# Reading an antibody interface with YdgT, mutation by mutation

The starting design is an antibody Fv of 234 residues, with a heavy chain (HC) and a light chain (LC). It has no well-defined modelled position on its target, the transcription modulator YdgT from Pantoea.

Target sequence: MTALDYLMKFRKVNNPESLEKLYDHLHYSLDDNKELINMYRAADHRRAELASGGKLYDLGRVPKTVWHYVL

Starting design: VH: EVQLVESGGGLVRPGRSLRLSCTVSGFTFSKAFMSWVRQAPGKGLEWISFIANKAYGYTKEYAASVKGRFTISRDDSKNIAYLQMNSLKTEDTAVYYCTRGKPTESDYDWTLVLGVWGQGTTVTVSS VL: DIQMTQSPSSLSASVGDRVTITCRTSQDILYFLAWYQQKPGKAPKLLIFDANELETGVPSRFSGSGSGTVFTLTISSLQPEDFAAYYCQQSFDFPITFGQGTRLEIK

Computed backbone of the complex, before any changes:
């Protein structure tokens, strides 16, 4: 699955708690490095979307100012 | 000033091993993603290896052409990335570049863009 | 793997010319496309990332465009220092892949 595929999966949940549960499940169930990296990329992107009130951004297009409120 | 300096290149016979080092300065190495890219004489660029940072478990990836023979690693306390090259073949002859992904210190910009490049070290594999 | 095909493979041009190099990808990579310049005996240098974003310190005569499967690098008024090889790179997925390169020569 690509980072975009994982982002679409994470967009099915709409709050940080549900996001981290789905992230934890994927983190422990995936064993392929390519899949893990793509999942990590999508998870960080979705964390930023939720931190900005649920606003959706194209993958890799989250504004730098939004990242100040994440992690 | 950001610097990446490769070392460890040389002339070796097929079947032998080399370890390349990439010594870095001028940025927070422990947060950076690192890659190795090679260029055979008169040829184009070939990405060969990637390593993430500690936050992402130092997760590694390799090109099919080197998987099983080359190992990427890093020592964050020394600001050094490594490429262990085993079972070298004549087709491994190239200039080897160490590269850093675009910085994420103030941004979580997960990208596979290769923002900073060293000057390269030459590996020649010949009988 | 995502295949990257540049055209032309080589190109001759004069100082002051407008030059366009095209990169085509074997699948949709959205805007995850970078351009590099490499002079003989030197390391590649990042010019453009995310299809159209100019890297810090790169002259404004360089620009990128495109999305999906077709991307272009344009030099609006060629300077003597621009004679080099140019590579596109997809930053979408592993394995990371490059185009075969375009050699830009002085006419």
């Amino acid at each position: 699955m690509t980072a975009l595929d994982y982002l679409m999966k994470f967009r099915k949940v709409n709050n940080p708690e549900s996001l981290e549960k789905l992230y934890d499940h994927l983190h422990y169930s995936l064993d392929d490095n390519k899949e893990l990296i793509n999942m990590y990329r999508a998870a960080d992107h979705r964390r930023a979307e939720l931190a900005s009130g649920g606003k959706l951004y194209d993958l890799g297009r989250v504004p730098k100012t939004v990242w100040h409120y994440v992690l | 000033e950001v610097q990446l300096v490769e070392s460890g290149g040389g002339l070796v016979r097929p079947g032998r091993s080399l370890r390349l080092s990439c010594t870095v300065s001028g940025f927070t190495f422990s947060k950076a993603f690192m890659s190795w890219v090679r260029q055979a004489p008169g040829k184009g660029l070939e990405w060969i290896s990637f390593i993430a940072n500690k936050a992402y478990g130092y997760t590694k990836e390799y090109a099919a052409s080197v998987k099983g023979r080359f190992t990427i690693s890093r020592d964050d306390s020394k600001n050094i990335a490594y490429l262990q090259m085993n079972s070298l073949k004549t087709e491994d002859t190239a200039v080897y570049y160490c590269t850093r992904g675009k910085p994420t210190e103030s941004d979580y910009d997960w990208t596979l863009v290769l923002g900073v490049w060293g000057q390269g070290t030459t590996v020649t594999v010949s009988s | 793997d995502i295949q990257m095909t540049q055209s032309p493979s080589s190109l001759s041009a004069s100082v002051g010319d407008r030059v366009t190099i095209t990169c085509r990808t074997s699948q949709d990579i959205l805007y995850f496309l970078a351009w590099y310049q490499q002079k003989p005996g030197k390391a590649p240098k990042l010019l453009i990332f995310d299809a159209n974003e100019l890297e810090t310190g790169v002259p404004s005569r360089f620009s990128g465009s495109g999305s999906g499967t077709v991307f272009t690098l344009t030099i609006s008024s060629l300077q003597p220092e621009d004679f080099a090889a140019y590579y596109c790179q997809q930053s979408f997925d592993f394995p990371i892949t490059f185009g075969q390169g375009t050699r830009l020569e002085i006419k």

Every structure and outcome here comes from computer prediction, not measurement. Residues are numbered sequentially along each chain, and those without an HC or LC tag belong to the target. Each candidate is compared with the parent, the best design so far.

## 1. HC position 59

What happens when HC T59S removes a methyl group from a CDR-H2 threonine that has no known partner?

The calculation disfavors the candidate. Serine keeps the hydroxyl, but neither design docks reliably, so contacts cannot explain the difference.

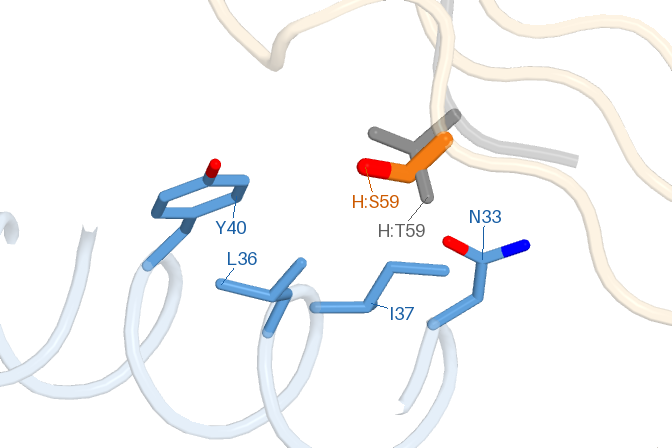
HC T59S is shown with target Asn33, Leu36, Ile37 and Tyr40, with the old side chain gray, the new one orange and target residues blue. Here and below, any dashes link polar atoms that lie close in one sampled model; the description keeps to bonds found in a majority of the models.

## 2. CDR-H3 and CDR-L1

HC Y108D trades a ring for an acid, while LC L30N and Y31F alter the polarity of CDR-L1. None of the old residues has an established contact. How does the trio fare?

It is expected to be a weaker binder. Its placement stays uncertain, and no single mutation can be blamed.

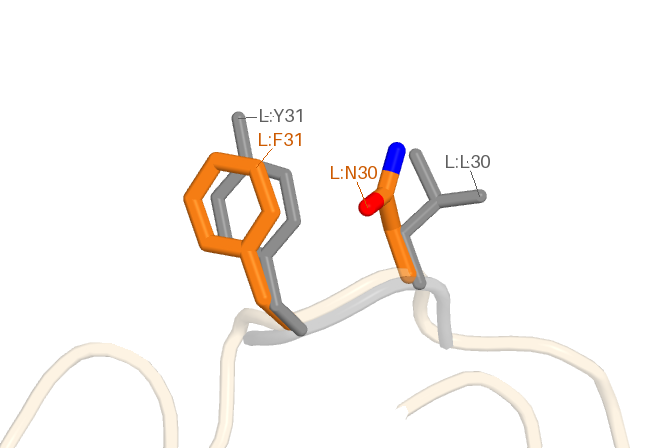
LC Y31F and L30N are shown with the old binder laid onto the new pose and no target residue close enough to draw.

## 3. HC position 108

HC Tyr108, in CDR-H3, has no assignable partner. Would the broader aromatic surface of Y108W help?

The calculation favors the parent. Tryptophan could bury more surface, but no dependable interface appears around it.

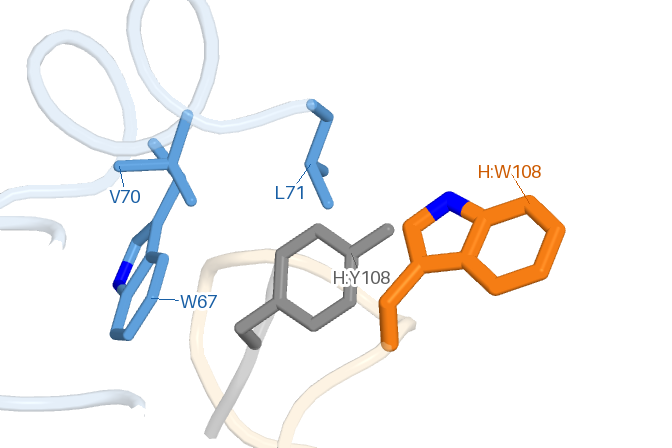
HC Y108W is shown with target Trp67, Val70 and Leu71.

## 4. HC position 50

What about enlarging a CDR-H2 ring, also without defined contacts, through HC F50W?

This candidate is predicted to bind more weakly. The binder remains unplaced, so the model cannot say whether bulk is the problem.

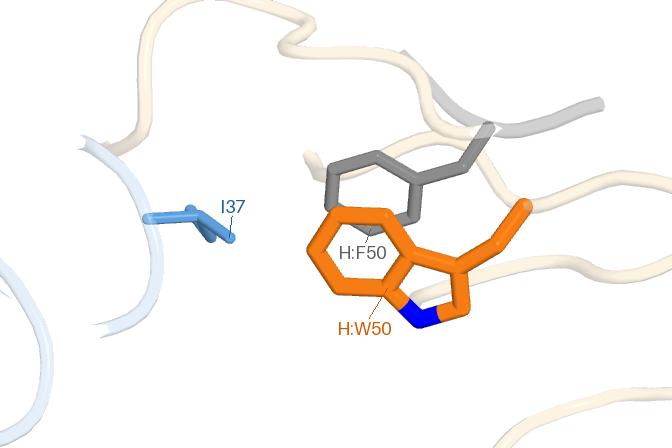
HC F50W is shown with target Ile37.

## 5. LC position 94

LC F94G strips the side chain from a CDR-L3 residue whose partners are unknown. Does a smaller, looser loop do better?

The calculation disfavors it. Lost nonpolar surface or added flexibility could be responsible, though there is no trustworthy pose to check.

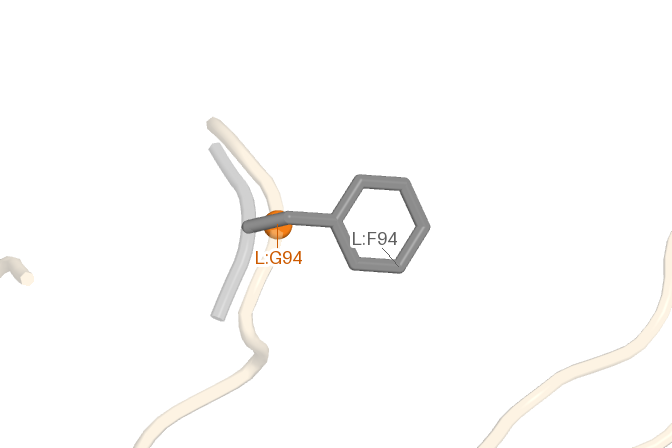
LC F94G is shown with the old binder laid onto the new pose and no target residue within drawing range.

## 6. Three loops at once

HC F50R and T59N in CDR-H2 join LC D50R in CDR-L2 and S91R in CDR-L3, all at sites with unresolved contacts. What does this much positive charge do?

A weaker binder is expected. The target's own lysines and arginines might repel the added charge, but without a settled complex that is a guess.

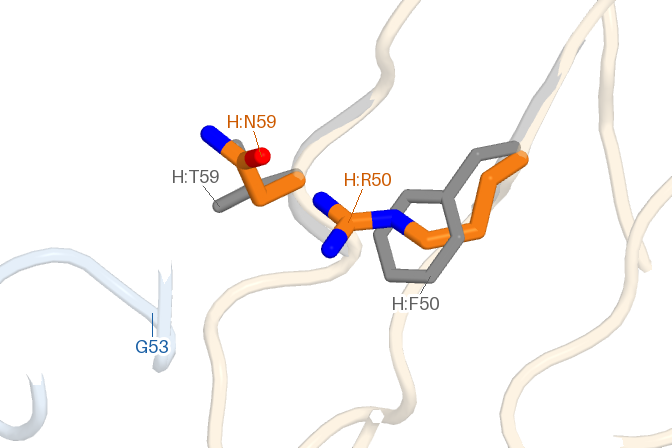
HC T59N and F50R are shown with target Gly53, with the old binder laid onto the new pose.

## 7. HC position 56

HC Tyr56 sits in CDR-H2, with no reliable contact in the parent. Can the branched hydrocarbon of Y56L stand in for it?

The candidate is disfavored by the calculation. Leucine lacks both ring and hydroxyl, and the uncertain docking does not reveal whether either matters.

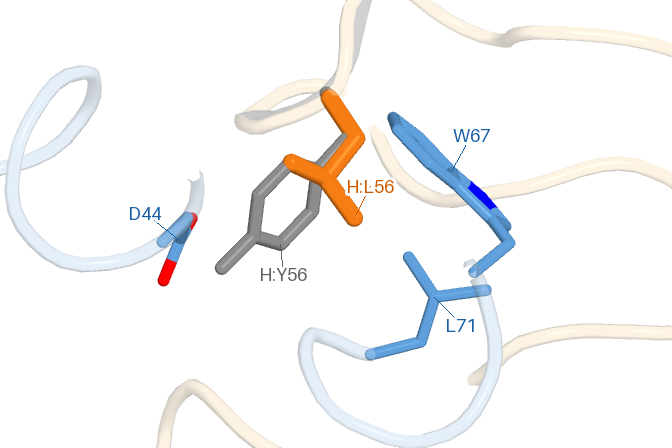
HC Y56L is shown with target Asp44, Trp67 and Leu71, with the old binder laid onto the new pose.

## 8. Four conservative swaps

HC F50Y and LC F94Y add hydroxyls, HC D107E lengthens an acid, and LC F92L replaces a ring. With no contacts mapped for the originals, do such mild changes register?

They do, and predicted binding is weaker. No clear pose emerges to separate their effects.

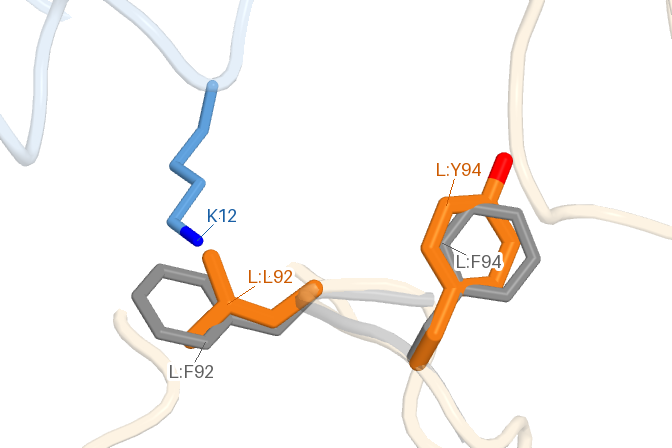
LC F94Y and F92L are shown with target Lys12, with the old binder laid onto the new pose.

## 9. HC position 56 again

Could a flexible methionine, through HC Y56M, suit the place of this still unpartnered tyrosine?

The calculation prefers tyrosine. As with leucine, a nonpolar chain falls short, for reasons the unsettled model does not show.

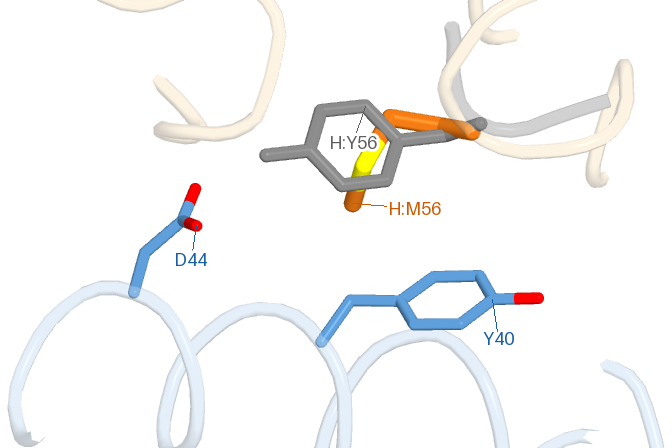
HC Y56M is shown with target Tyr40 and Asp44.

## 10. CDR-H2, CDR-H3 and CDR-L3

HC Y56N and Y108F each replace a tyrosine, alongside HC D109E and LC F92L. None of these sites has a known partner. Where does the combination land?

It is expected to bind more weakly than the parent. The complex stays ill-defined, leaving the cause open.

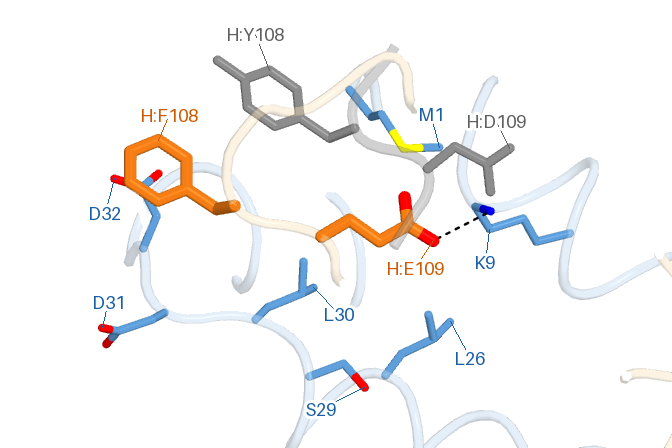
HC Y108F and D109E are shown with target Met1, Lys9, Leu26 and Ser29 through Asp32, with the old binder laid onto the new pose.

## 11. Charges in place of rings

HC Y56R and LC Y31E turn tyrosines into opposite charges, and LC F94I removes a third ring. What follows from replacing these residues, whose contacts are undetermined?

The calculation rates candidate and parent about equally, so the parent stays. The binder is still unplaced, and the mutations could be individually neutral or offset one another.

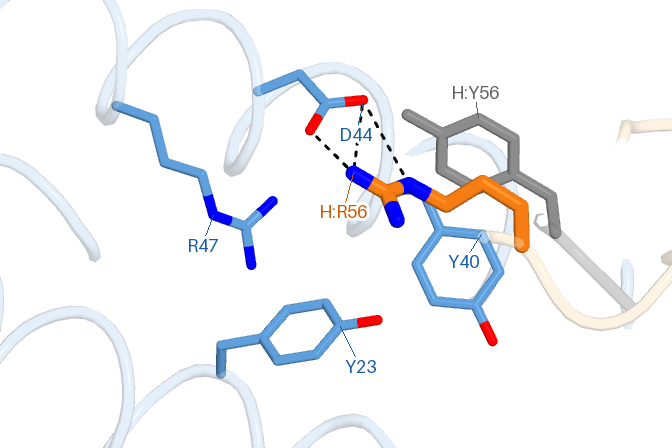
HC Y56R is shown with target Tyr23, Tyr40, Asp44 and Arg47.

## 12. Trimming polar groups

HC Y56F drops a hydroxyl and HC T59S a methyl, while HC D107S and LC D50N neutralize two acids. Again the old contacts are unknown. Is less charge an advantage?

This combination is disfavored by the calculation. With no reliable pose, the result cannot be traced to charge or to any one site.

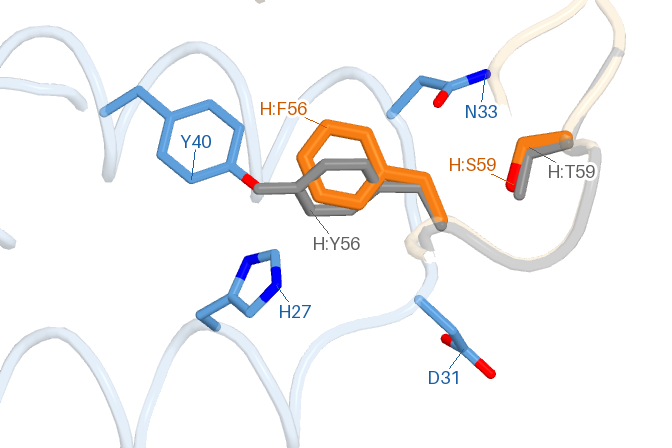
HC Y56F and T59S are shown with target His27, Asp31, Asn33 and Tyr40, with the old binder laid onto the new pose.

## 13. HC position 112

HC Leu112, late in CDR-H3, has no identifiable partner. What changes when L112F puts a ring there?

The candidate is expected to be a much stronger binder and becomes the parent. The complex now has a defined arrangement, with HC Phe112 resting against Ile37 on a target helix. The larger, flatter side chain probably covers this hydrophobic spot better than leucine and helps anchor the loop. Because the mutation comes alone, the gain belongs to it.

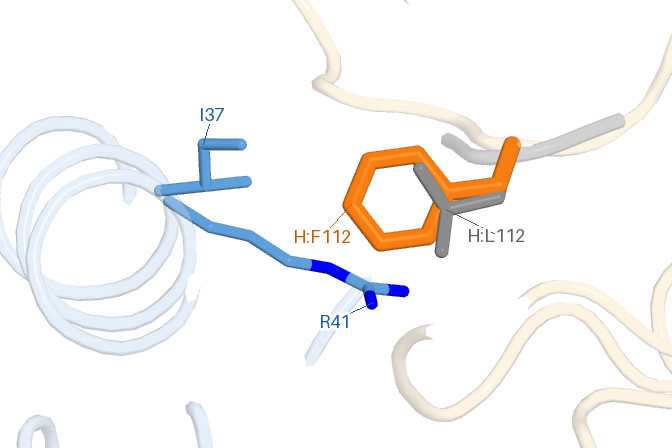
HC L112F is shown with target Ile37 and Arg41.

## 14. Two glycines and a threonine

HC D109G removes a side chain that lies against Trp67. LC E53T changes a CDR-L2 residue with no lasting target contact, and LC S91G shrinks one whose backbone hydrogen-bonds to Arg41. How do they fare together?

The calculation favors the candidate, and all three carry forward. HC Gly109 and LC Thr53 make no persistent target contact, while LC Gly91 keeps the backbone bond, which needs no side chain. These contacts do not explain the gain. Glycine may let the loops settle more comfortably, but no mutation is isolated.

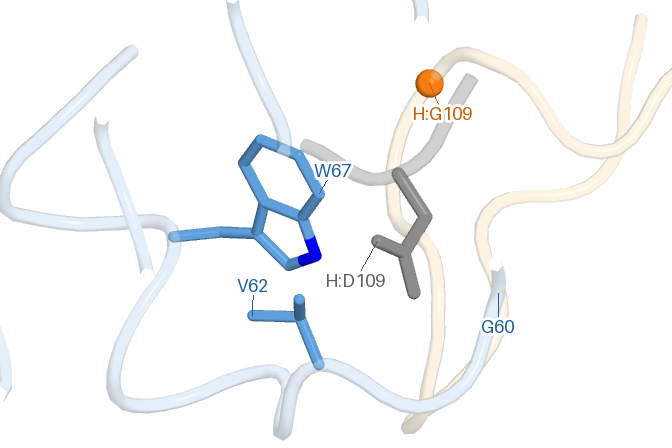
HC D109G is shown with target Gly60, Val62 and Trp67.

## 15. HC position 106

HC Ser106, in CDR-H3, only grazes Trp67. Does the longer, negative side chain of S106E find more to hold?

Predicted binding is essentially unchanged, and the parent is kept. HC Glu106 brushes Lys64 without forming a salt bridge. One marginal contact seems to replace another, despite the opposite charges.

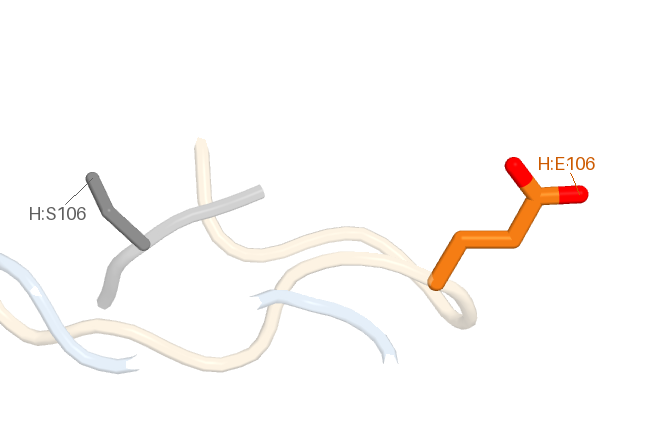
HC S106E is shown with the old binder laid onto the new pose and no target residue near enough to draw.

## 16. CDR-H3 and LC position 94

This candidate combines HC P103E, T104S and D107Y with LC F94M. In the parent, HC Pro103 has no regular partner, HC Thr104 skims Lys64, and HC Asp107 lightly touches Val62 and Trp67. LC Phe94 lies against Lys34 and Ile37, with a backbone hydrogen bond to Lys34. What is the net effect?

A stronger binder is expected, and it becomes the parent. HC Tyr107 spreads across Gly60, Arg61, Val62 and Pro63, and the HC Ser104 backbone hydrogen-bonds to Lys64. HC Glu103 stays without a steady partner, while LC Met94 preserves the phenylalanine's contacts.

Unchanged residues respond too. HC Ser106 and Tyr108 gain backbone-to-backbone hydrogen bonds with Lys64 and Val62, respectively, and HC Tyr108 meets Ala48, though LC Phe32 loses Gly60. A closer fit of CDR-H3 along this target loop is the likely reason, but the four mutations cannot be credited separately.

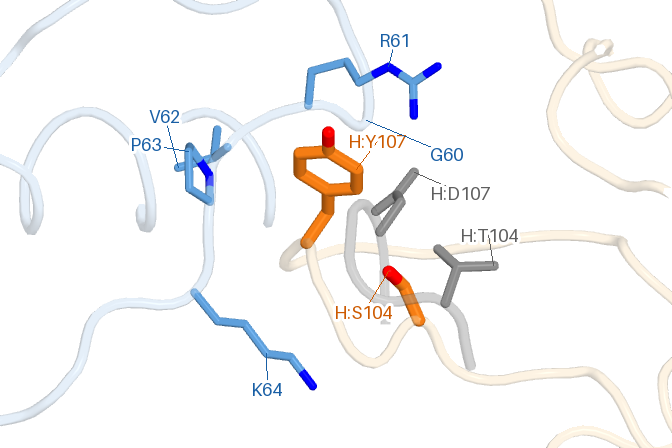
HC D107Y and T104S are shown with target Gly60 through Lys64, with the old binder laid onto the new pose.

## 17. A different ring at HC position 56

HC Tyr56 now leans on Tyr40 and Asp44 and hydrogen-bonds to Asp44. Can the smaller polar ring of Y56H do the same?

The candidate is disfavored by the calculation, so tyrosine stays. HC His56 keeps the hydrogen bond and the Tyr40 contact but no longer packs against Asp44. HC Trp110 also loses its packing with Asp44, and HC Tyr107 with Gly60. Tyrosine's greater reach probably fills this site better and steadies the wider interface.

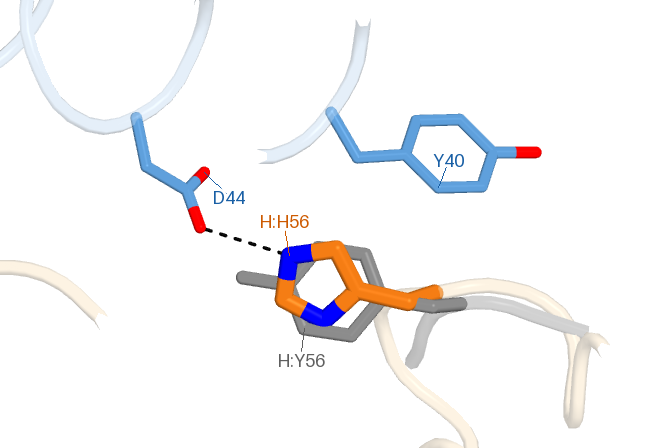
HC Y56H is shown with target Tyr40 and Asp44.

## The resulting design

Candidate 16 is the best overall, with a confidently modelled interface and far stronger predicted binding than the start. It carries HC P103E, T104S, D107Y, D109G and L112F, plus LC E53T, S91G and F94M.

Final design: VH: EVQLVESGGGLVRPGRSLRLSCTVSGFTFSKAFMSWVRQAPGKGLEWISFIANKAYGYTKEYAASVKGRFTISRDDSKNIAYLQMNSLKTEDTAVYYCTRGKESESYYGWTFVLGVWGQGTTVTVSS VL: DIQMTQSPSSLSASVGDRVTITCRTSQDILYFLAWYQQKPGKAPKLLIFDANTLETGVPSRFSGSGSGTVFTLTISSLQPEDFAAYYCQQGFDMPITFGQGTRLEIK

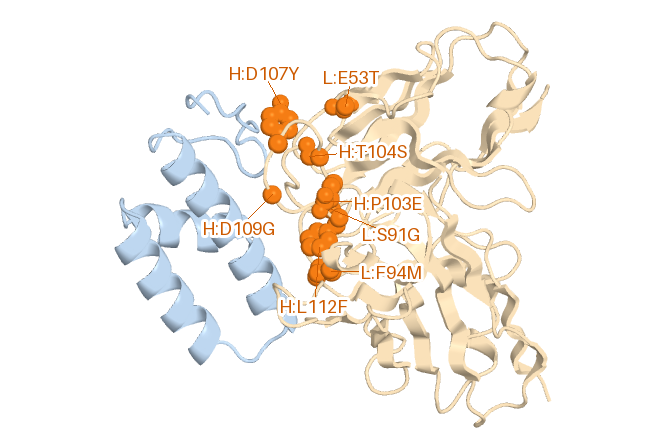
The final complex is shown with the target pale blue, the binder pale orange and side chains that differ from the start as orange spheres.

## What YdgT wants from a binder

The predictions favor large nonpolar side chains around Ile37. HC Phe50, Thr59, Trp110 and Phe112 and LC Met94 all meet it, and phenylalanine at HC 112 is the clearest single gain. Along the same helix, they favor aromatics that also hydrogen-bond: HC Tyr56 and Trp110 both cover Tyr40 and bond to Asp44.

On the loop from Leu59 to Lys64, the favored design combines rings with backbone pairing. HC Tyr107 and Tyr108 and LC Tyr31 and Phe32 supply surface, while the backbones of HC 104, 106 and 108 supply hydrogen bonds. Arg41 likewise bonds to the backbone of LC 91 and 92, so glycine suffices at LC 91.

Acids fit where they have a partner, as LC Asp50 does with Arg61 and LC Asp93 with Lys34. Glutamate at HC 106 adds nothing, and HC Glu61 sits near the like-charged Asp32, a possible but untested liability.

The predictions argue against histidine at HC 56. More tentatively, because the parent then lacked a settled pose, they discourage leucine or methionine there, tryptophan at HC 50 or 108, serine at HC 59 and glycine at LC 94.